# Mutating a minibinder against a Leptospira DUF4087 protein

The target is the DUF4087 domain-containing protein from Leptospira.

Target sequence: MERGKFEKRCGWLVNPTHSNIWLHDRDAEWIIAIQGGHQVSNDWEWPSFKSGQWIQTNPGGYGCACLRLRVIKETHKVLEIKTAKGISLKQCRKDPALN

Starting binder: MSEEERMERERKKEILKKLKKSKLEELKKKGILNPELIEAIENGDAKKMVEVVEKQPPISALAAEIAAEFAIVLGDPESARKASRLYLRAREAQ

Computed backbone of the complex, before any changes:
């Protein structure tokens, strides 16, 4: 069932623990993956973060990214990710809508 | 209830028991002795863990990570969402 068109969303790509991945943009916390629950429907590539763009925690981490994706707005689930690109942390840190 | 269902419930119980022990030990080593957080972890109560972290600035990154992990194991997506936000806030505040 088609839920939406591909759109560009930028914000914090957040992975607090194993298999627990979100995009926090200006609108919502979008669900990319939850273990035992929602998963995006396609193979997608993790962003290639440049040095210093991904803050590693153990076991997860976070960075700033722009994704081209399709979502279900009512549930905030990400259905499909076409592209994912890492960007500087400054981009997310300076944006008051993200913080 | 089938034998497979009973064994899966016992496996989940054992996963939670190990998780509680591991996280309580980690908090003790780091000197984090908040009794409300400890009680929430002992009870396996992800919603309460989120509530405790929200109420007690400055927000602890470790406490938010613990809440996130329990929320995932317990299948509580709303607590997982809140814990993800608290995790980010705690990490960026440091």
């Amino acid at each position: 069932m088609e839920r939406g068109k591909f759109e560009k969303r930028c914000g914090w790509l957040v992975n607090p623990t194993h298999s627990n991945i979100w995009l926090h943009d200006r609108d919502a916390e979008w669900i990319i993956a939850i273990q035992g629950g929602h998963q995006v429907s396609n193979d997608w590539e993790w962003p290639s973060f440049k040095s210093g763009q991904w803050i590693q925690t153990n076991p997860g981490g976070y960075g700033c990214a722009c994704l081209r994706l399709r979502v279900i707005k009512e549930t905030h689930k990400v259905l499909e990710i076409k592209t994912a690109k890492g960007i500087s942390l400054k981009q997310c840190r300076k944006d008051p809508a993200l913080n | 209830m089938s034998e497979e269902e009973r064994m899966e419930r016992e496996r989940k119980k054992e996963i939670l028991k190990k998780l509680k022990k591991s996280k309580l030990e980690e908090l003790k080593k780091k000197g984090i002795l908040n009794p409300e957080l400890i009680e929430a972890i002992e009870n396996g109560d992800a919603k309460k863990m989120v509530e405790v972290v929200e109420k007690q600035p400055p927000i602890s990154a470790l406490a938010a990570e613990i809440a996130a992990e329990f929320a995932i194991v317990l299948g509580d997506p709303e607590s997982a969402r809140k814990a993800s936000r608290l995790y980010l806030r705690a990490r960026e505040a440091q």

Every structure and binding outcome here is computed, and none has been measured experimentally.

Trial 1. In the binder, we change glutamate 69 to asparagine, serine 84 to glutamate and glutamate 92 to tryptophan. Glu69 grazes target Thr17, while Ser84 rests on target Trp22 and hydrogen-bonds to His24. Glu92 lies against target Trp12, hydrogen-bonds to Tyr62 and forms a salt bridge with Arg93. The variant scores far below the starting design. It has no reliable pose, and the mutations' effects cannot be separated.

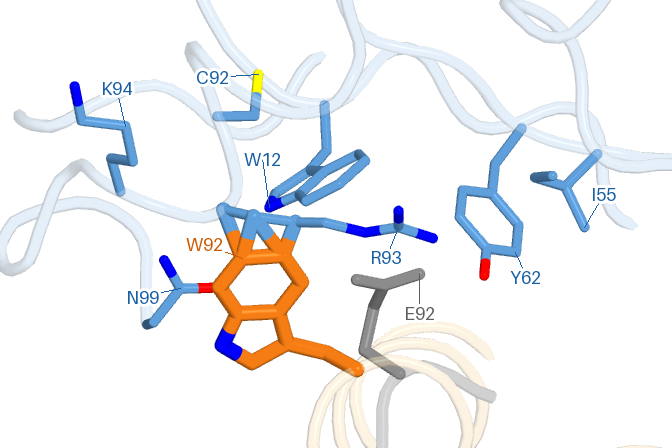
Glutamate 92 to tryptophan near target Trp12, Tyr62 and Arg93, with the old side chain gray, the new one orange and target residues blue. The close-ups each come from a single predicted structure, whose polar contacts are dashed; only those that persist from model to model count as bonds in the text.

Trial 2. Again from the start, we change glutamate 65 to glutamine, glutamate 69 to glutamine and isoleucine 72 to methionine. Both glutamates skim the target around Thr17, and Ile72 contacts target Asn20, Ile34 and Gln35. Predicted binding is improved, making this the running best. Gln65 hydrogen-bonds to the target backbone at Pro16 and Pro59, and Met72 meets target Gln35. The new hydrogen bonds may contribute, though no mutation is isolated.

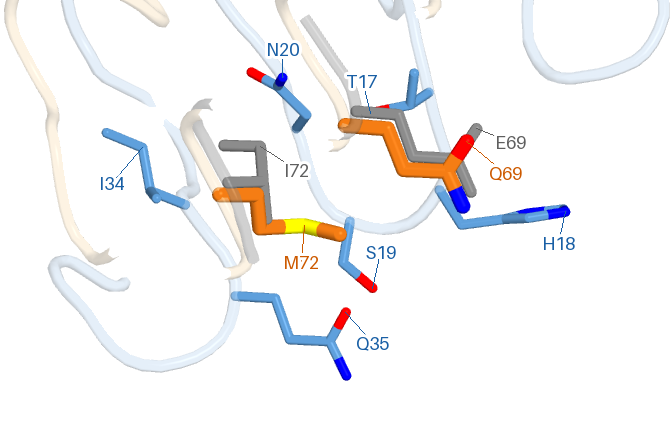
Isoleucine 72 to methionine and glutamate 69 to glutamine near target Thr17, Asn20 and Gln35.

Trial 3. Helix 5 takes alanine 80 to isoleucine, arginine 85 to glutamate and leucine 88 to glycine. Ala80 brushes target Trp22, Arg85 pairs with target Glu29, and Leu88 sits against target Trp12, His24 and Tyr62. The predicted effect is strongly negative. No dependable pose emerges, but charge repulsion and lost hydrophobic packing are both plausible causes.

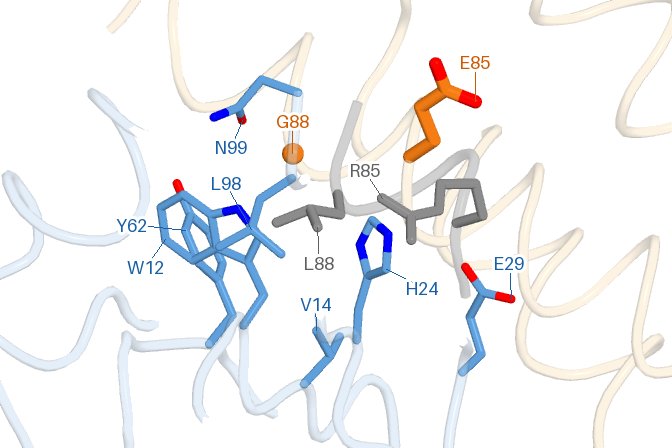
Leucine 88 to glycine and arginine 85 to glutamate near target Trp12, His24 and Glu29.

Trial 4. We mutate arginine 91 to leucine, where the arginine lies along target Thr57 and Tyr62. This is expected to help and is carried forward. Leucine keeps those partners, while binder Met72 and Tyr87 gain contacts with target Asn20 and Asn15, respectively. The site probably needs nonpolar packing more than charge.

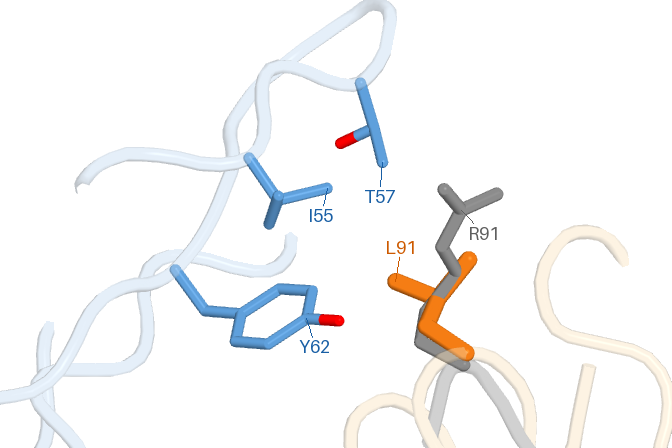
Arginine 91 to leucine beside target Thr57 and Tyr62.

Trial 5. Arginine 81 to tryptophan replaces a residue that leans on target Trp22 and forms a salt bridge with Glu29. Predicted binding is sharply reduced. Tryptophan touches both residues but cannot pair with the acid, which is the likely cost. Binder Arg85 also loses contact with target His24.

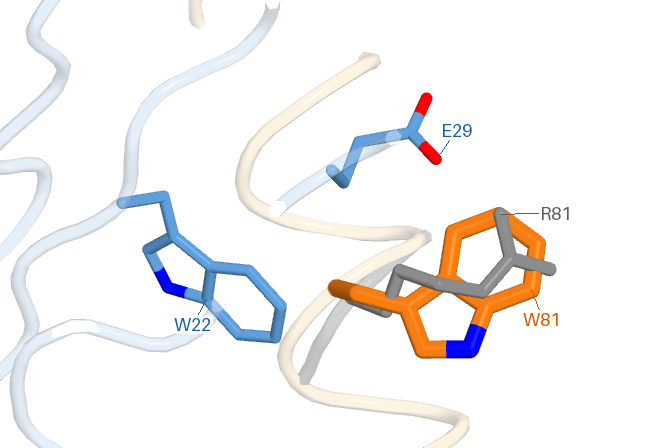
Arginine 81 to tryptophan beside target Trp22 and Glu29.

Trial 6. We combine glutamine 65 to phenylalanine, tyrosine 87 to histidine and glutamate 92 to leucine. Gln65 bonds to the target backbone, and Glu92 to target Tyr62 and Arg93. Tyr87 covers target Val14 through Pro16 and hydrogen-bonds to Thr57 and the Gly61 backbone. The result scores far below the running best. The pose shifts, those polar interactions disappear, and binder Arg81 loses its salt bridge. Phe65's new packing, including on target Trp22, apparently cannot compensate.

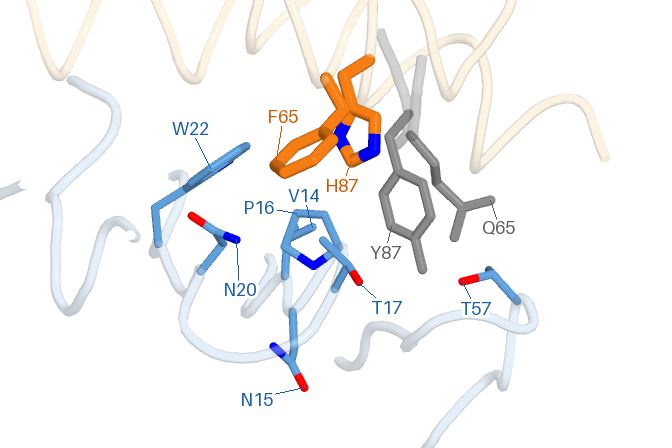
Tyrosine 87 to histidine and glutamine 65 to phenylalanine near target Pro16, Trp22 and Thr57.

Trial 7. The mutations are methionine 72 to alanine, leucine 74 to glutamine and tyrosine 87 to phenylalanine. Met72 touches target Asn20, Ile34 and Gln35, Leu74 has no consistent partner, and Tyr87 bonds to target Thr57 and Gly61. Together they are expected to hurt. Phe87 preserves the ring's packing without its hydrogen bonds, and Ala72 hardly reaches the target. Either loss could matter.

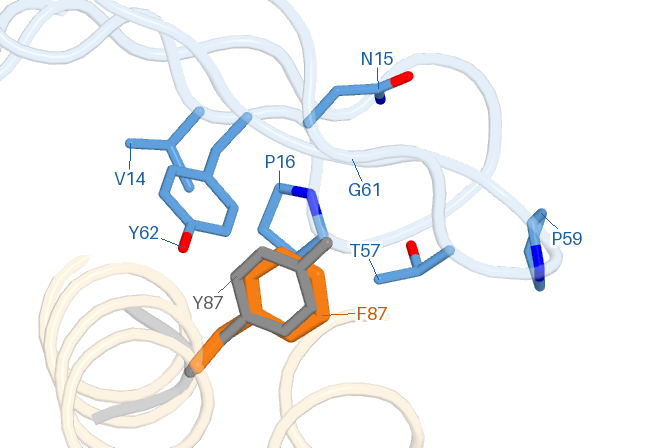
Tyrosine 87 to phenylalanine near target Pro16, Thr57 and Gly61.

Trial 8. Methionine 72 to glutamate alters the contact with target Asn20, Ile34 and Gln35. Predicted binding is reduced. Glutamate keeps target Gln35 and adds a hydrogen bond to Thr17, which probably does not repay the lost packing.

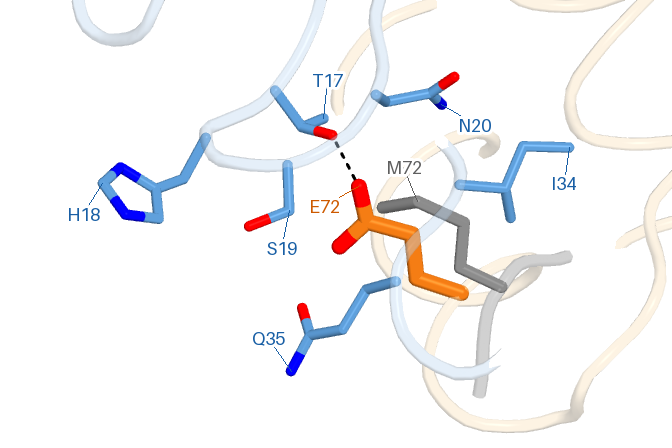
Methionine 72 to glutamate near target Thr17, Ile34 and Gln35.

Trial 9. We change arginine 85 to lysine, where arginine contacts target His24 and pairs with Glu29. Predicted binding is essentially unchanged, and the running best keeps arginine. Lysine touches both partners without the salt bridge, suggesting that this particular bridge contributes little.

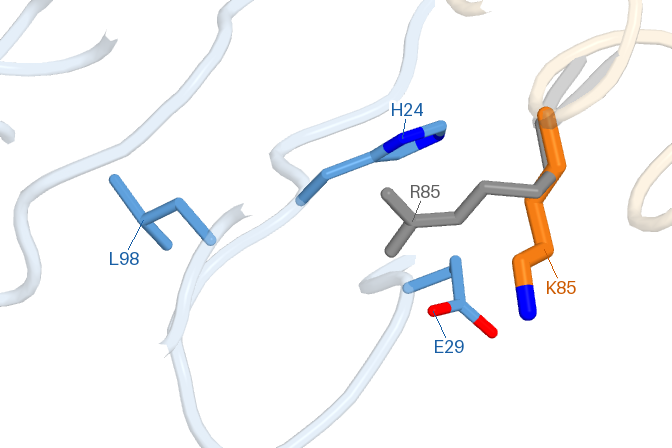
Arginine 85 to lysine beside target His24 and Glu29.

Trial 10. Leucine 88 to proline replaces the side chain nestled against target Trp12, His24 and Tyr62. It is predicted to impair binding severely. The binder cannot be placed reliably. Proline lacks the amide hydrogen that a helix uses, so it may distort helix 5 as well as remove packing.

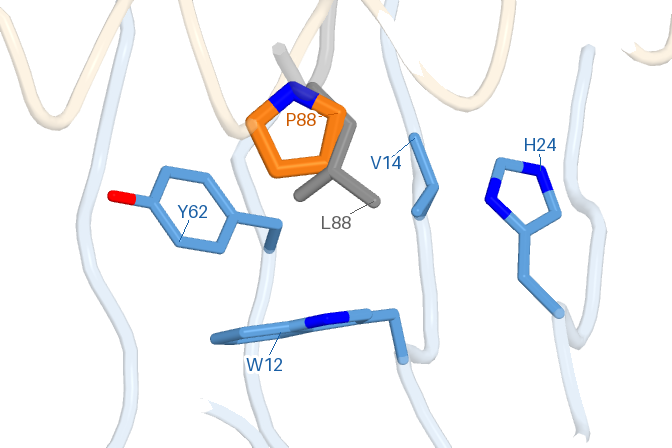
Leucine 88 to proline beside target Trp12, His24 and Tyr62.

Trial 11. Tyrosine 87 to isoleucine changes the residue spanning target Val14 through Pro16, Thr57 and Gly61. The predicted effect is strongly negative. There is no trustworthy pose to inspect, but a short, branched side chain presumably cannot match the ring's reach or the hydroxyl's bonding.

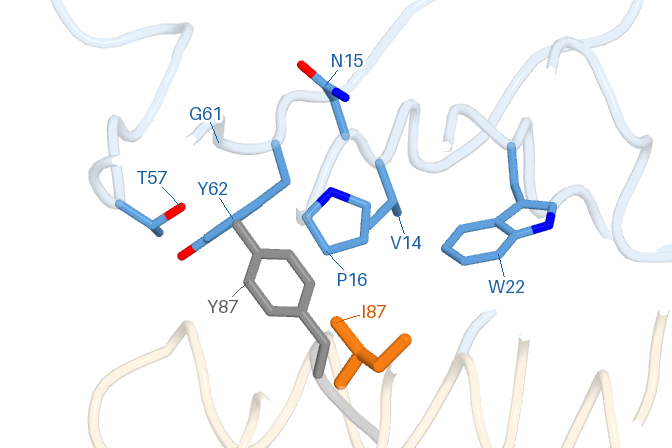
Tyrosine 87 to isoleucine near target Val14, Pro16 and Thr57.

Trial 12. We mutate serine 84 to isoleucine, where serine touches target Trp22 and hydrogen-bonds to His24. This is predicted to improve binding and becomes the running best. Isoleucine fits against target Trp22, His24 and Glu29, and the pose shifts. Binder Ala68 reaches target Trp22 and binder Ile15 meets target Gly36, while binder Gln65 gives up its backbone hydrogen bonds. The added nonpolar contact seems to outweigh the lost bonds.

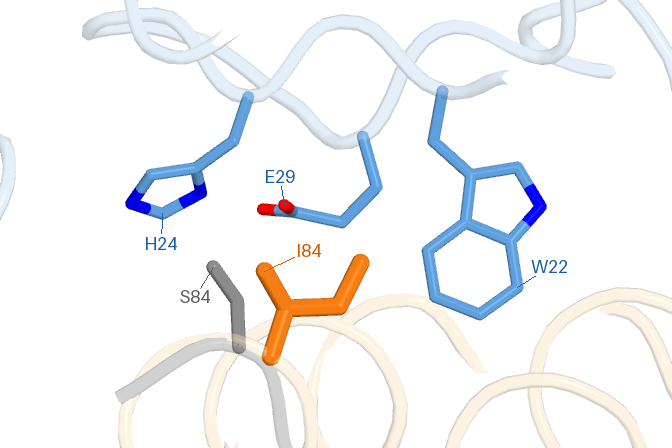
Serine 84 to isoleucine beside target Trp22, His24 and Glu29, with the old binder superimposed on the new pose.

Trial 13. We combine methionine 72 to aspartate, valine 73 to methionine and glutamate 92 to methionine. Met72 now lies on target Trp22, Ile31 and Ile34, Val73 touches target Ile34, and Glu92 holds target Tyr62 and Arg93. Predicted binding is greatly reduced. With no credible pose, I can only suspect the charge on a hydrophobic patch or the lost salt bridge.

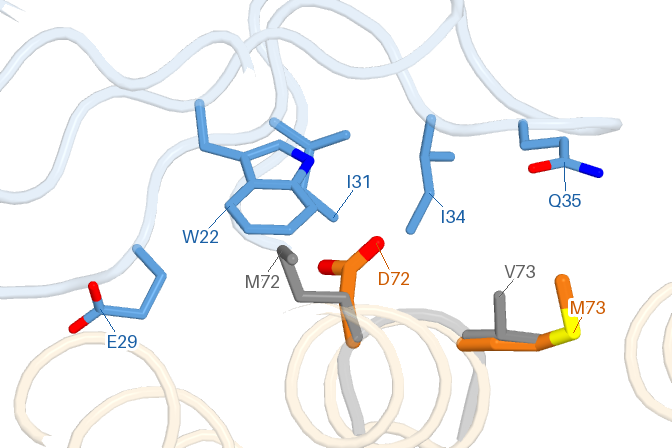
Methionine 72 to aspartate and valine 73 to methionine near target Trp22, Ile31 and Ile34, with the variant superimposed on the earlier pose.

Trial 14. Methionine 72 to alanine, now alone, shortens the side chain facing target Trp22, Ile31 and Ile34. It scores below the running best. Alanine keeps these neighbors but probably fills the space less well. Binder Gln69, Val73 and Arg81 also lose contact with target Trp22, Ile34 and His24, respectively.

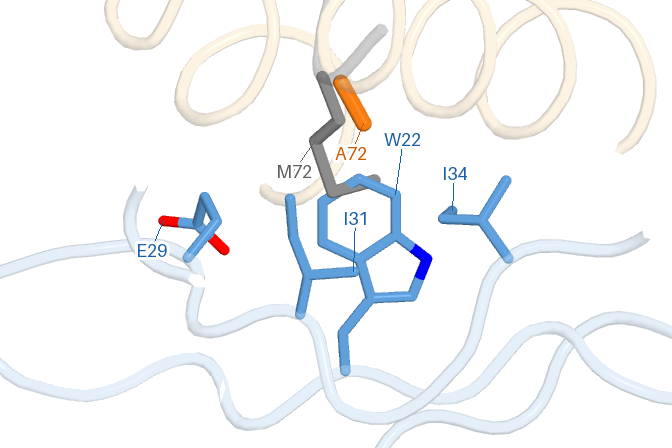
Methionine 72 to alanine beside target Trp22, Ile31 and Ile34.

Trial 15. The mutations are glutamine 69 to methionine, methionine 72 to alanine and leucine 88 to phenylalanine. Gln69 contacts target Asn20 and Trp22, Met72 covers its hydrophobic patch, and Leu88 meets target Trp12, His24 and Tyr62. The set is expected to hurt badly, and it yields no reliable pose. Ala72 alone costs less, so the other changes probably add to the damage, perhaps through crowding by Phe88.

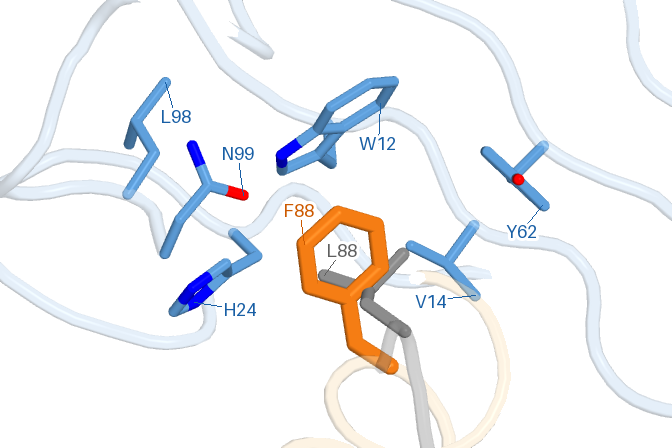
Leucine 88 to phenylalanine beside target Trp12, His24 and Tyr62.

Trial 16. We change glutamine 65 to aspartate, leucine 91 to tyrosine and glutamate 92 to tyrosine. Gln65 touches target Pro16, Leu91 rests on target Thr57 and Tyr62, and Glu92 bonds to target Tyr62 and Arg93. The predicted effect is negative. Asp65 and Tyr91 keep the same partners, whereas Tyr92 only grazes target Tyr62. Losing the glutamate's bonds is a plausible cause, though it is not isolated.

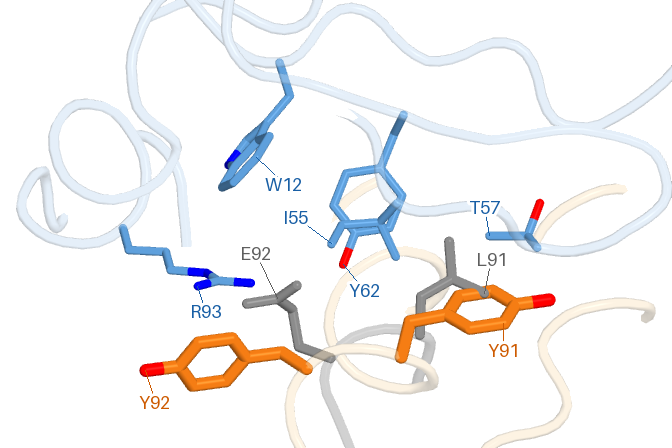
Glutamate 92 to tyrosine and leucine 91 to tyrosine near target Thr57, Tyr62 and Arg93.

Trial 17. Isoleucine 84 to phenylalanine enlarges the residue against target Trp22, His24 and Glu29. It is predicted to impair binding. The ring additionally reaches target Trp12 and Val14, but binder Pro77 leaves target His76, and binder Arg81 loses its hydrogen bond to the backbone of target Arg26. The extra bulk may unseat the neighboring part of helix 5.

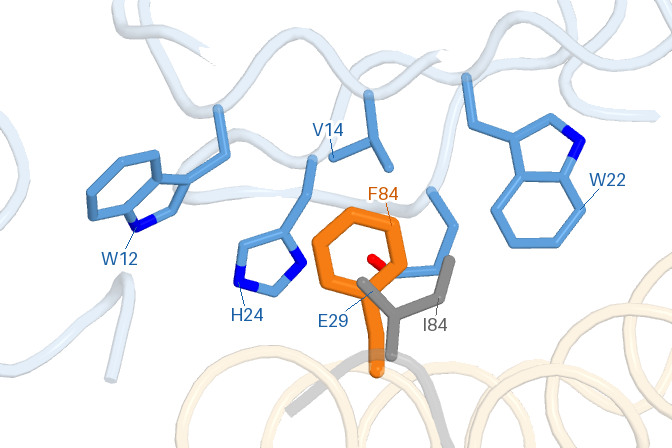
Isoleucine 84 to phenylalanine near target Trp12, Val14, Trp22 and His24.

The overall best is the design from trial 12, which scores far above the start and has a confidently predicted interface. It carries Gln65, Gln69 and Met72 from trial 2, Leu91 from trial 4, and Ile84.

Final binder: MSEEERMERERKKEILKKLKKSKLEELKKKGILNPELIEAIENGDAKKMVEVVEKQPPISALAAQIAAQFAMVLGDPESARKAIRLYLRALEAQ

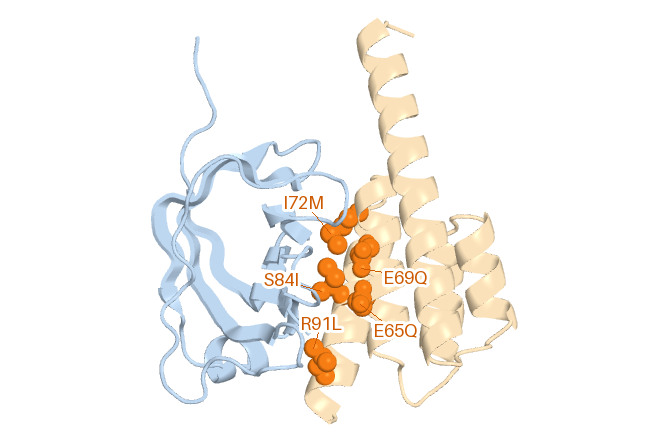
The final complex, with the target pale blue, the binder pale orange and side chains that differ from the start as orange spheres.

The predictions favor a binder whose helix 5 lays medium-sized aliphatic side chains across the target's Trp12, Trp22, His24 and Tyr62. That means isoleucine at binder position 84, where serine and phenylalanine both score lower, and leucine at 88 and 91. Position 87 favors tyrosine against target Val14 and Pro16. On helix 4, methionine at 72 suits the patch formed by target Trp22, Ile31 and Ile34, while the glutamines at 65 and 69 are supported only as part of a combined change.

Around this core, the predictions favor binder Arg81 paired with target Glu29, whereas position 85 tolerates lysine in the earlier pose. Binder Glu92 probably deserves keeping opposite target Tyr62 and Arg93, although it is never mutated alone. The changes to avoid are alanine or an acid at 72, tryptophan at 81, loss of the ring at 87 and proline at 88.